A glutamate on a helix of the target, a DUF1311 domain-containing protein from Acinetobacter, sits beside a patch of leucine and alanine side chains, and a nanobody is modelled against this mixed surface. All structures and binding outcomes described here come from computation, not measurement.

Target: MKKIVLLGICLASSLTFAAGQDTDACNELADLAAAVMQQRQDGVPLETQERIALEFEDESKALYEEIVQASYEQPIYRTDLVKQQSVEKIRKQYFELCMAAEKVH

Starting nanobody: QVQLVESGGGSVQAGGSLRLSCVASGDISSIRLMGWFRQAPGKEREGVAALRTVSRVTYYADSVKGRFTVSLDNAKNTVYLQMNSLKPEDTALYYCAAVAERLTSGGESVLSDYWGQGTQVTVSA

Here is the predicted structure of the unmutated complex.
């Protein structure tokens, strides 16, 4: 519980800092997506994510809410192996999507 | 599979405006990012503007910020590029592009790129 709250706060700051950067920013966004999926797999209720989303503004909030939606559409898996696979999958997806968007810059 | 069809290109004088349209068809629910690229003769293709389809977050090349606006009409599956204050250096073939999720035969989810055939924009001095 303490780690989850601290991680969310730290990643929220990283997400704000990560906007508009290149590969480092996309790694930070991917790490945020992984953290949110890990929290989903750990049974963190959606209401907690809704409160965390209030700490963000504008585009950062919209992007956080997108990540929460993507993560919470997935079930909580039964085994640690499949839980970890789901975290790695969303991390990869968000990194690749971020890198595609950065090609516009 | 996703198909993209651009329209709205043409010739205008500097300072003019054009609106490009790109209609998406096929597996449109899988599309995560839509946008516009351009290529002038003898130059590499470059990004112009893009939009995330879920969050609606937008991205712009520095050279077009404040002049171009990307938007999405979800009901029509159409992305637009409103181009204002056009300059001769905006002359290019403009391509619509999409990034979509596709499930492989092995069950892995991957991102794939889709491209339109392009629409010409010519801006005269």
């Amino acid at each position: 519980m303490k780690k989850i709250v601290l991680l969310g706060i730290c990643l929220a700051s990283s997400l704000t800092f990560a906007a508009g950067q290149d590969t480092d920013a996309c790694n930070e966004l991917a790490d945020l997506a992984a953290a949110v999926m890990q929290q989903r797999q750990d049974g963190v209720p959606l209401e907690t994510q809704e409160r965390i989303a209030l700490e963000f503004e504008d585009e950062s909030k919209a992007l956080y809410e997108e990540i929460v939606q993507a993560s919470y559409e997935q079930p909580i898996y039964r085994t640690d192996l499949v839980k970890q696979q789901s975290v790695e999958k969303i991390r990869k997806q968000y990194f690749e999507l971020c890198m595609a968007a950065e090609k516009v810059h | 599979q996703v198909q993209l069809v651009e329209s709205g290109g043409g010739s205008v004088q500097a300072g003019g405006s054009l609106r490009l349209s790109c209609v998406a068809s096929g597996d449109i629910s899988s599309i995560r990012l839509m946008g516009w690229f351009r290529q002038a003769p003898g130059k590499e293709r470059e990004g112009v503007a893009a939009l995330r389809t879920v969050s609606r977050v937008t991205y712009y090349a520095d050279s077009v910020k404040g002049r171009f606006t990307v938007s999405l009409d979800n009901a029509k599956n159409t992305v637009y590029l409103q181009m204002n204050s056009l300059k001769p250096e905006d002359t290019a073939l403009y391509y619509c592009a999409a990034v979509a999720e596709r499930l492989t035969s092995g069950g892995e989810s991957v991102l794939s790129d889709y491209w339109g055939q392009g629409t010409q924009v010519t801006v005269s001095a």

Numbering runs sequentially along each chain, with no antibody scheme. Swaps always refer to the nanobody, and the residues they contact are the target's. The glutamate, target E66, initially meets nanobody R32 in CDR1 and R52, V54 and S55 in CDR2. Each trial modifies the running best, beginning with the starting nanobody.

Trial 1 is L33F+Y59F. L33 rests against A100 and A101, and Y59, in CDR2, against A101 and V104. The pair is predicted to be strongly destabilizing for binding. No reliable pose emerges, and either the added bulk at 33 or the lost hydroxyl at 59 could be responsible.

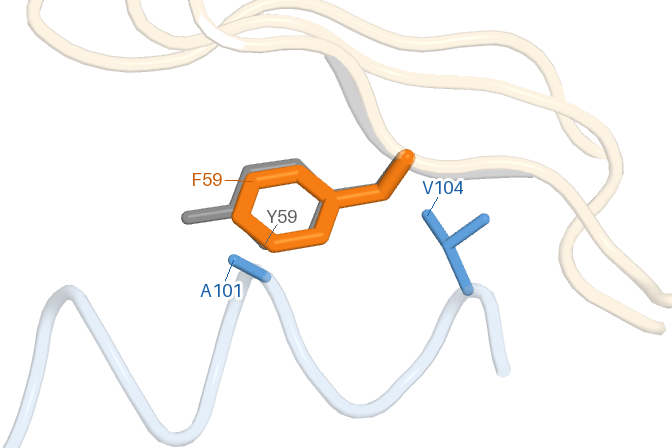
Y59F laid onto the earlier pose near target A101 and V104, with the old side chain gray, the new one orange and target residues blue. In every panel, a dashed line is a polar contact in that particular model; the text counts only contacts that most of the models share.

Trial 2 is A50T+S55G+Y59E+V99T. A50 touches V104, S55 contacts A62 and hydrogen-bonds to E66, Y59 covers A101 and V104, and V99, in CDR3, grazes L97 and A100. Predicted engagement is greatly reduced relative to the running best. The placement is uncertain, but losing the serine hydroxyl and bringing an acid near target E102 are plausible costs.

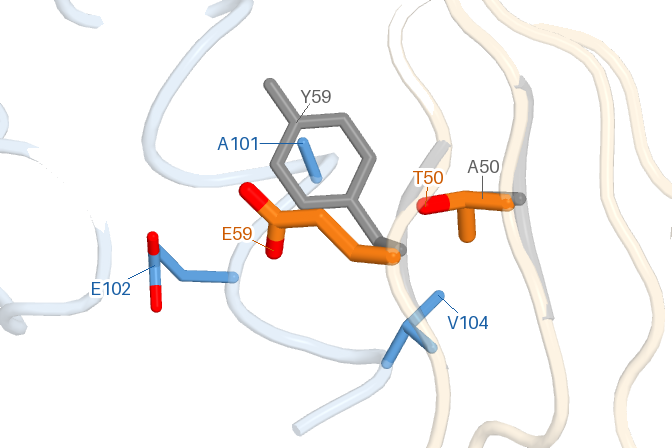
Y59E and A50T laid onto the earlier pose near target A101, E102 and V104.

Trial 3 is R52F+V99G. R52 lies against L63 and L97 and forms a salt bridge with E66, while V99 skims L97 and A100. The variant is predicted to bind far more weakly than the running best. No convincing complex forms, perhaps because phenylalanine cannot pair with E66, though the glycine may also matter.

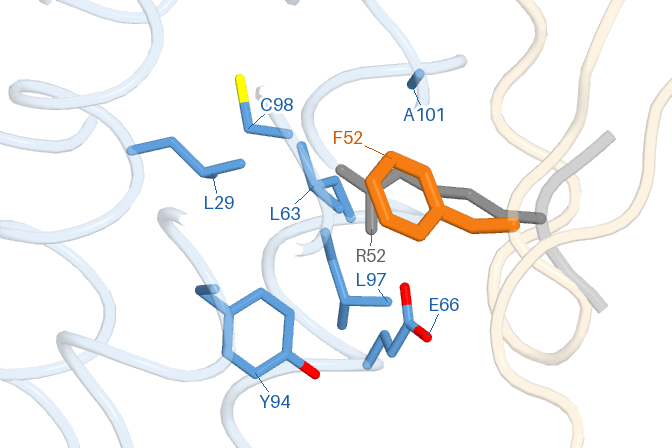
R52F with target L63, E66, L97 and their neighbours.

Trial 4 is V57I, at a CDR2 valine that contacts E59. With this swap, predicted binding is enhanced, and the variant becomes the running best. I57 keeps E59 and reaches L63, so the extra carbon probably extends the hydrophobic contact. Elsewhere, nanobody R32 and L111 gain contact with Q93, while R52 loses L97.

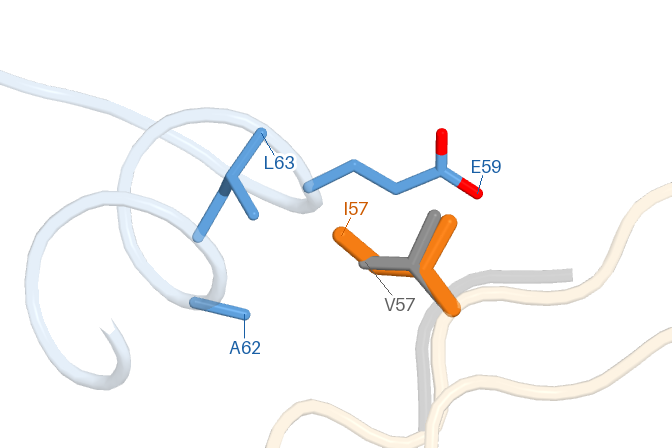
V57I with target E59, A62 and L63.

Trial 5 is R32T+R52I. Both arginines form salt bridges with E66; R32 also hydrogen-bonds to Q93 and Y94 and lies on L97, while R52 touches L63. The computed verdict is a large loss of binding. The pose is unresolved, plausibly because E66 is left with neither positive partner.

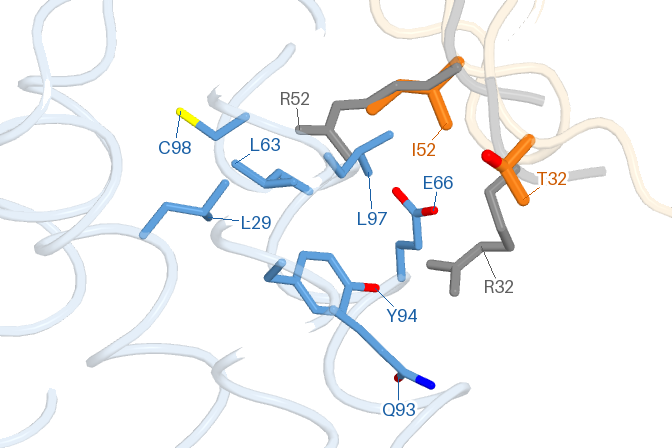
R52I and R32T with target L63, E66, Q93, Y94 and L97.

Trial 6 is A50G+R52K+V54L+L111F. A50 brushes V104, R52 engages L63 and E66, V54 leans on E66, and L111, in CDR3, covers Q93, E96 and L97. Modelled engagement falls far below that of the running best, with no dependable pose. Keeping a positive charge at 52 is not enough in this combination, although the loss cannot be assigned to any one swap.

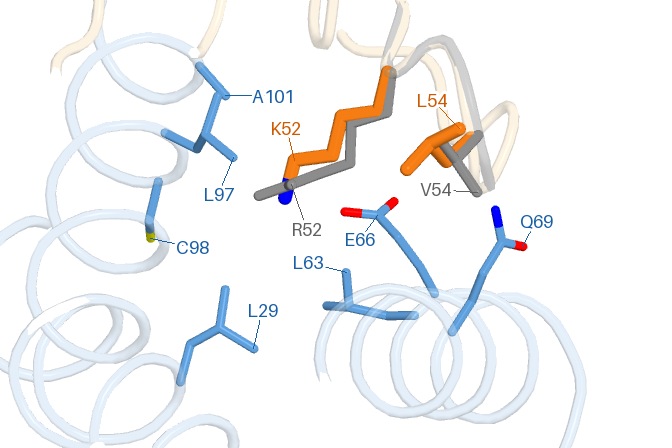
R52K and V54L laid onto the earlier pose near target L63, E66 and Q69.

Trial 7 is L33I, at the leucine facing A100 and A101. Against the running best, the variant is expected to bind much more weakly. It has no trustworthy pose, so contacts offer no explanation. Because the two residues are isomers, shape is the likely issue: isoleucine branches next to the backbone and may crowd this spot.

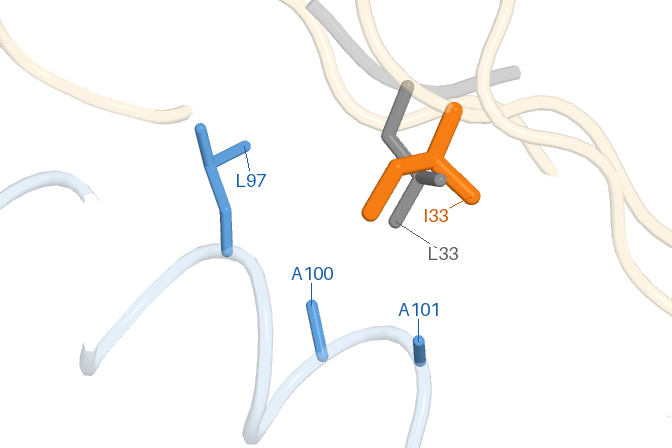
L33I with target L97, A100 and A101.

Trial 8 is S55V+I57D. S55 touches A62 and hydrogen-bonds to E66, and I57 lies against E59 and L63. In their presence, predicted binding is sharply diminished, and the nanobody finds no settled position. Valine lacks the hydroxyl, and aspartate would bring negative charge toward target E59, so either may be costly.

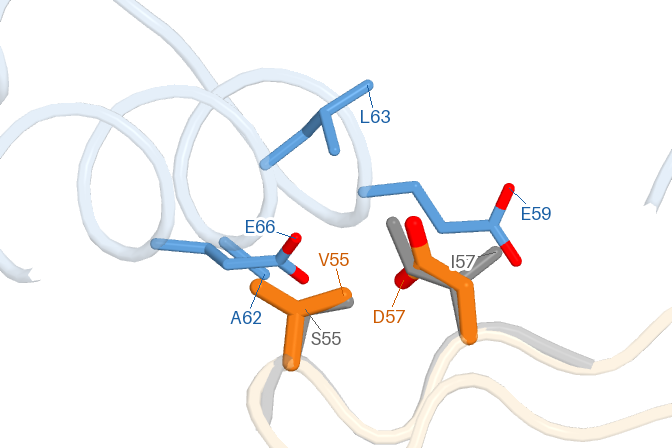
S55V and I57D laid onto the earlier pose near target E59, A62, L63 and E66.

Trial 9 is L33W+V54N+S55H+Y59F. L33 and Y59 cover A100, A101 and V104, while V54 and S55 sit against E66. The set is predicted to be heavily destabilizing for binding. No credible pose results; large rings at 33 and 55 may not fit, but neither is tested alone.

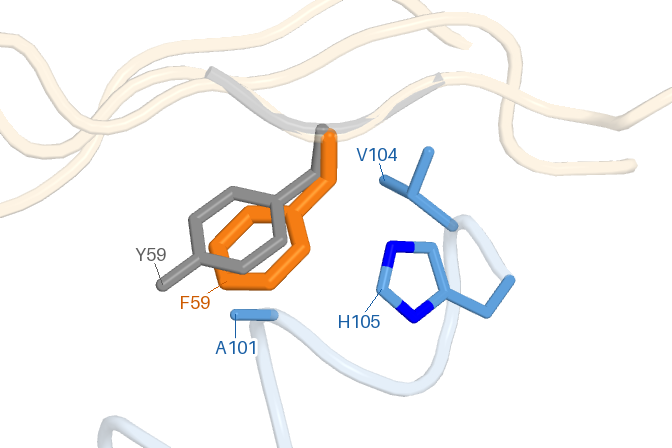
Y59F laid onto the earlier pose near target A101, V104 and H105.

Trial 10 is L33V+L111M. L33 contacts A100 and A101, and L111 contacts Q93, E96 and L97. Computed engagement is much reduced, and the placement is unreliable. Valine branches next to the backbone as isoleucine does, which suggests the same problem at 33, leaving the effect of L111M unknown.

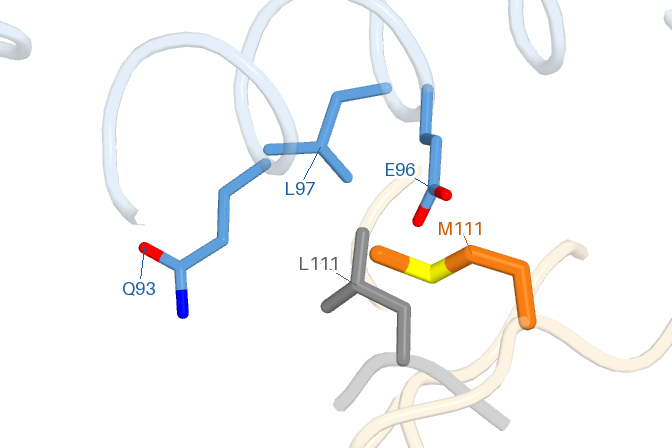
L111M with target Q93, E96 and L97.

Trial 11 is R32E+R52F+I57L+Y59F. The arginines pair with E66, I57 touches E59 and L63, and Y59 touches A101 and V104. This variant is predicted to bind far less tightly than the running best. No clear pose is found, and replacing both positive partners of E66, one with an acid, likely contributes.

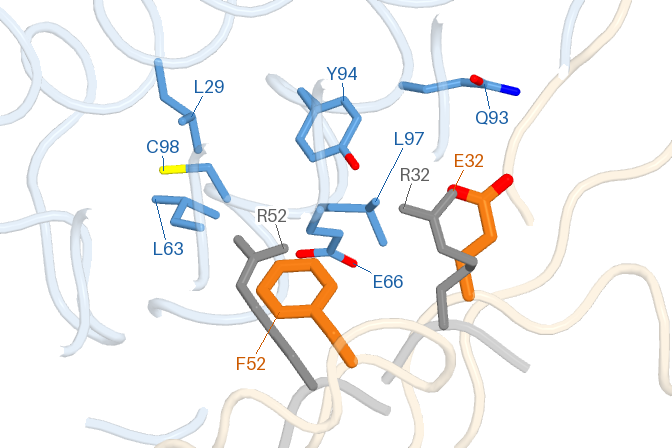
R52F and R32E with target L63, E66, Q93, Y94 and L97.

Trial 12 is L33M+Y59K. L33 sits on A100 and A101, and Y59 on A101 and V104. With these swaps, modelled binding is enhanced, and both are carried into the running best. M33 contacts L97 and A101, while K59 keeps V104, hydrogen-bonds to its backbone and forms a salt bridge with E102. A flexible, unbranched chain at 33 and the new charge pair could both help, and their shares cannot be separated.

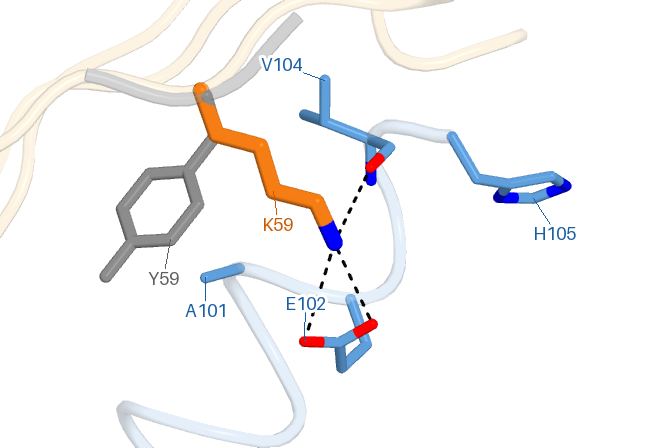
Y59K with target A101, E102, V104 and H105.

Trial 13 is R32N+I57T+K59R+L111E. R32 engages E66, Q93, Y94 and L97; I57 now touches E59, A62 and L63; K59 holds E102 and V104; and L111 covers Q93 and L97. The predicted effect on binding is severely destabilizing, with no well-defined pose. Polar replacements at 32, 57 and 111 may strip cover from the target's leucines.

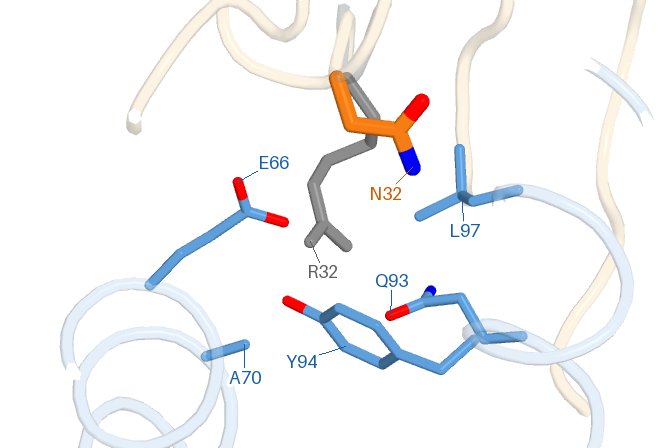
R32N laid onto the earlier pose near target E66, Q93, Y94 and L97.

Trial 14 is V99I, at a valine that now rests on L97. Predicted engagement is comparable to the running best, which is retained. I99 touches the same leucine, so the extra carbon seems to be tolerated without finding a new partner.

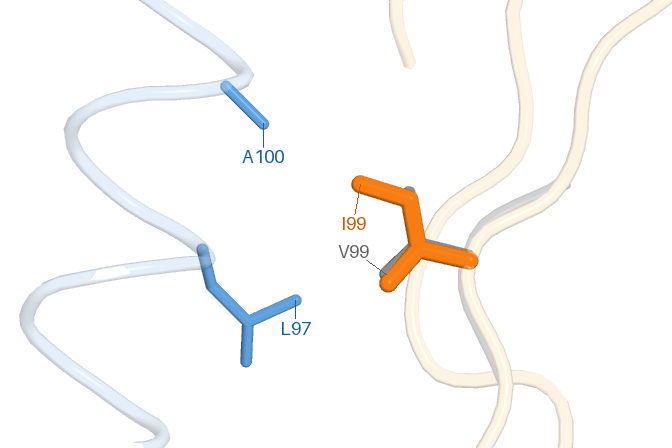
V99I with target L97 and A100.

Trial 15 is R32K, at the arginine that pairs with E66, hydrogen-bonds to Q93 and Y94 and lies on L97. The variant and the running best are predicted to bind about equally, and the swap is not kept. K32 retains only the L97 contact. The arginine's polar bonds therefore seem dispensable, perhaps because nanobody R52 still pairs with E66.

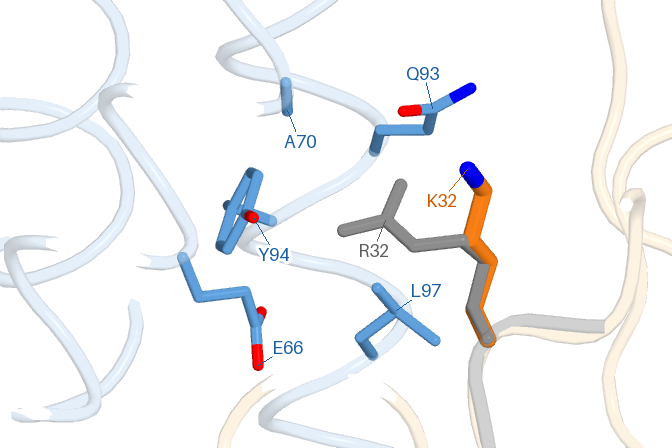
R32K with target E66, Q93, Y94 and L97.

Trial 16 is M33F+S55R+I57Y+S109I. M33 contacts L97 and A101, S55 contacts A62 and E66, I57 contacts E59, A62 and L63, and S109, in CDR3, just reaches K89. With these swaps, computed binding is greatly diminished. The pose is uncertain, and since every replacement is bulkier, crowding is a reasonable guess.

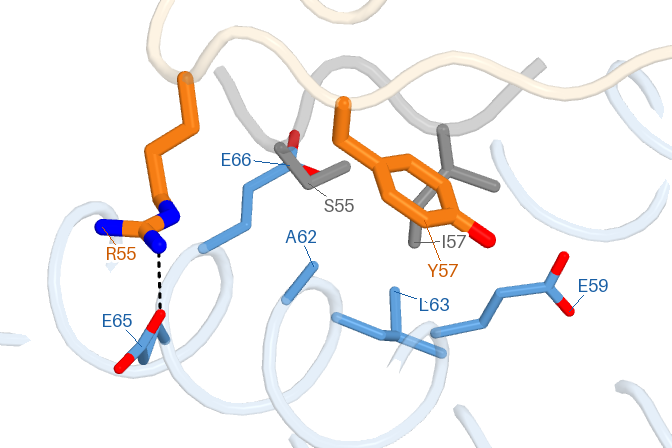
I57Y and S55R with target E59, A62, L63 and E66.

Trial 17 is I28T+R32K+A50V+V99I. I28, in CDR1, has no persistent target contact, R32 engages E66, Q93, Y94 and L97, A50 grazes V104, and V99 touches L97. The set is predicted to be stabilizing for binding, and all its swaps are kept. V50 fits against A101 and V104, K32 and I99 touch L97, and T28 still has no lasting contact. Nanobody E101 gains a salt bridge with K89 and S109 settles against that lysine, while framework F37 loses K103. Because R32K and V99I are each about neutral alone, fuller packing by V50 is a plausible cause, but no variant isolates it.

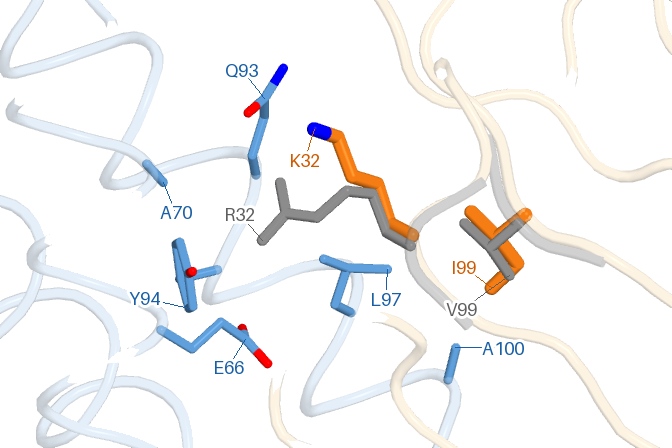
R32K and V99I with target E66, Q93, Y94, L97 and A100.

The overall best design carries I28T+R32K+L33M+A50V+V57I+Y59K+V99I. Its interface is modelled with confidence, and it is predicted to bind far better than the starting nanobody.

Final nanobody: QVQLVESGGGSVQAGGSLRLSCVASGDTSSIKMMGWFRQAPGKEREGVAVLRTVSRITKYADSVKGRFTVSLDNAKNTVYLQMNSLKPEDTALYYCAAIAERLTSGGESVLSDYWGQGTQVTVSA

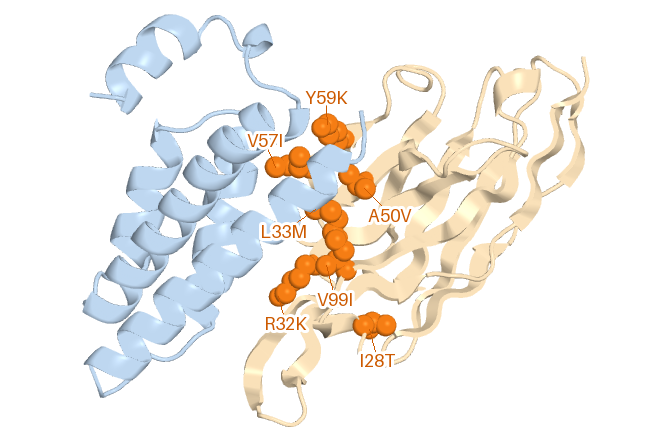
The final complex, with the target pale blue, the nanobody pale orange and side chains that differ from the start as orange spheres.

Against this target, the predictions favor aliphatic packing flanked by complementary charges. Target L97, A101 and V104 are covered by nanobody M33, V50, valine or isoleucine at 99, L111, and a long basic side chain at 32, where arginine and lysine perform alike. Isoleucine is favored over valine at 57, where it reaches target L63. Target E66 is held by nanobody R52 and S55, with V54 alongside. At the edges, nanobody K59 pairs with target E102, and nanobody E101 with target K89 and Q93.

The predictions argue against isoleucine at 33 and, less directly, valine or aromatic rings there. They also disfavor replacing R52 or S55 and placing acids at 32, 57 or 59, near the target's glutamates, although that evidence comes only from combined swaps.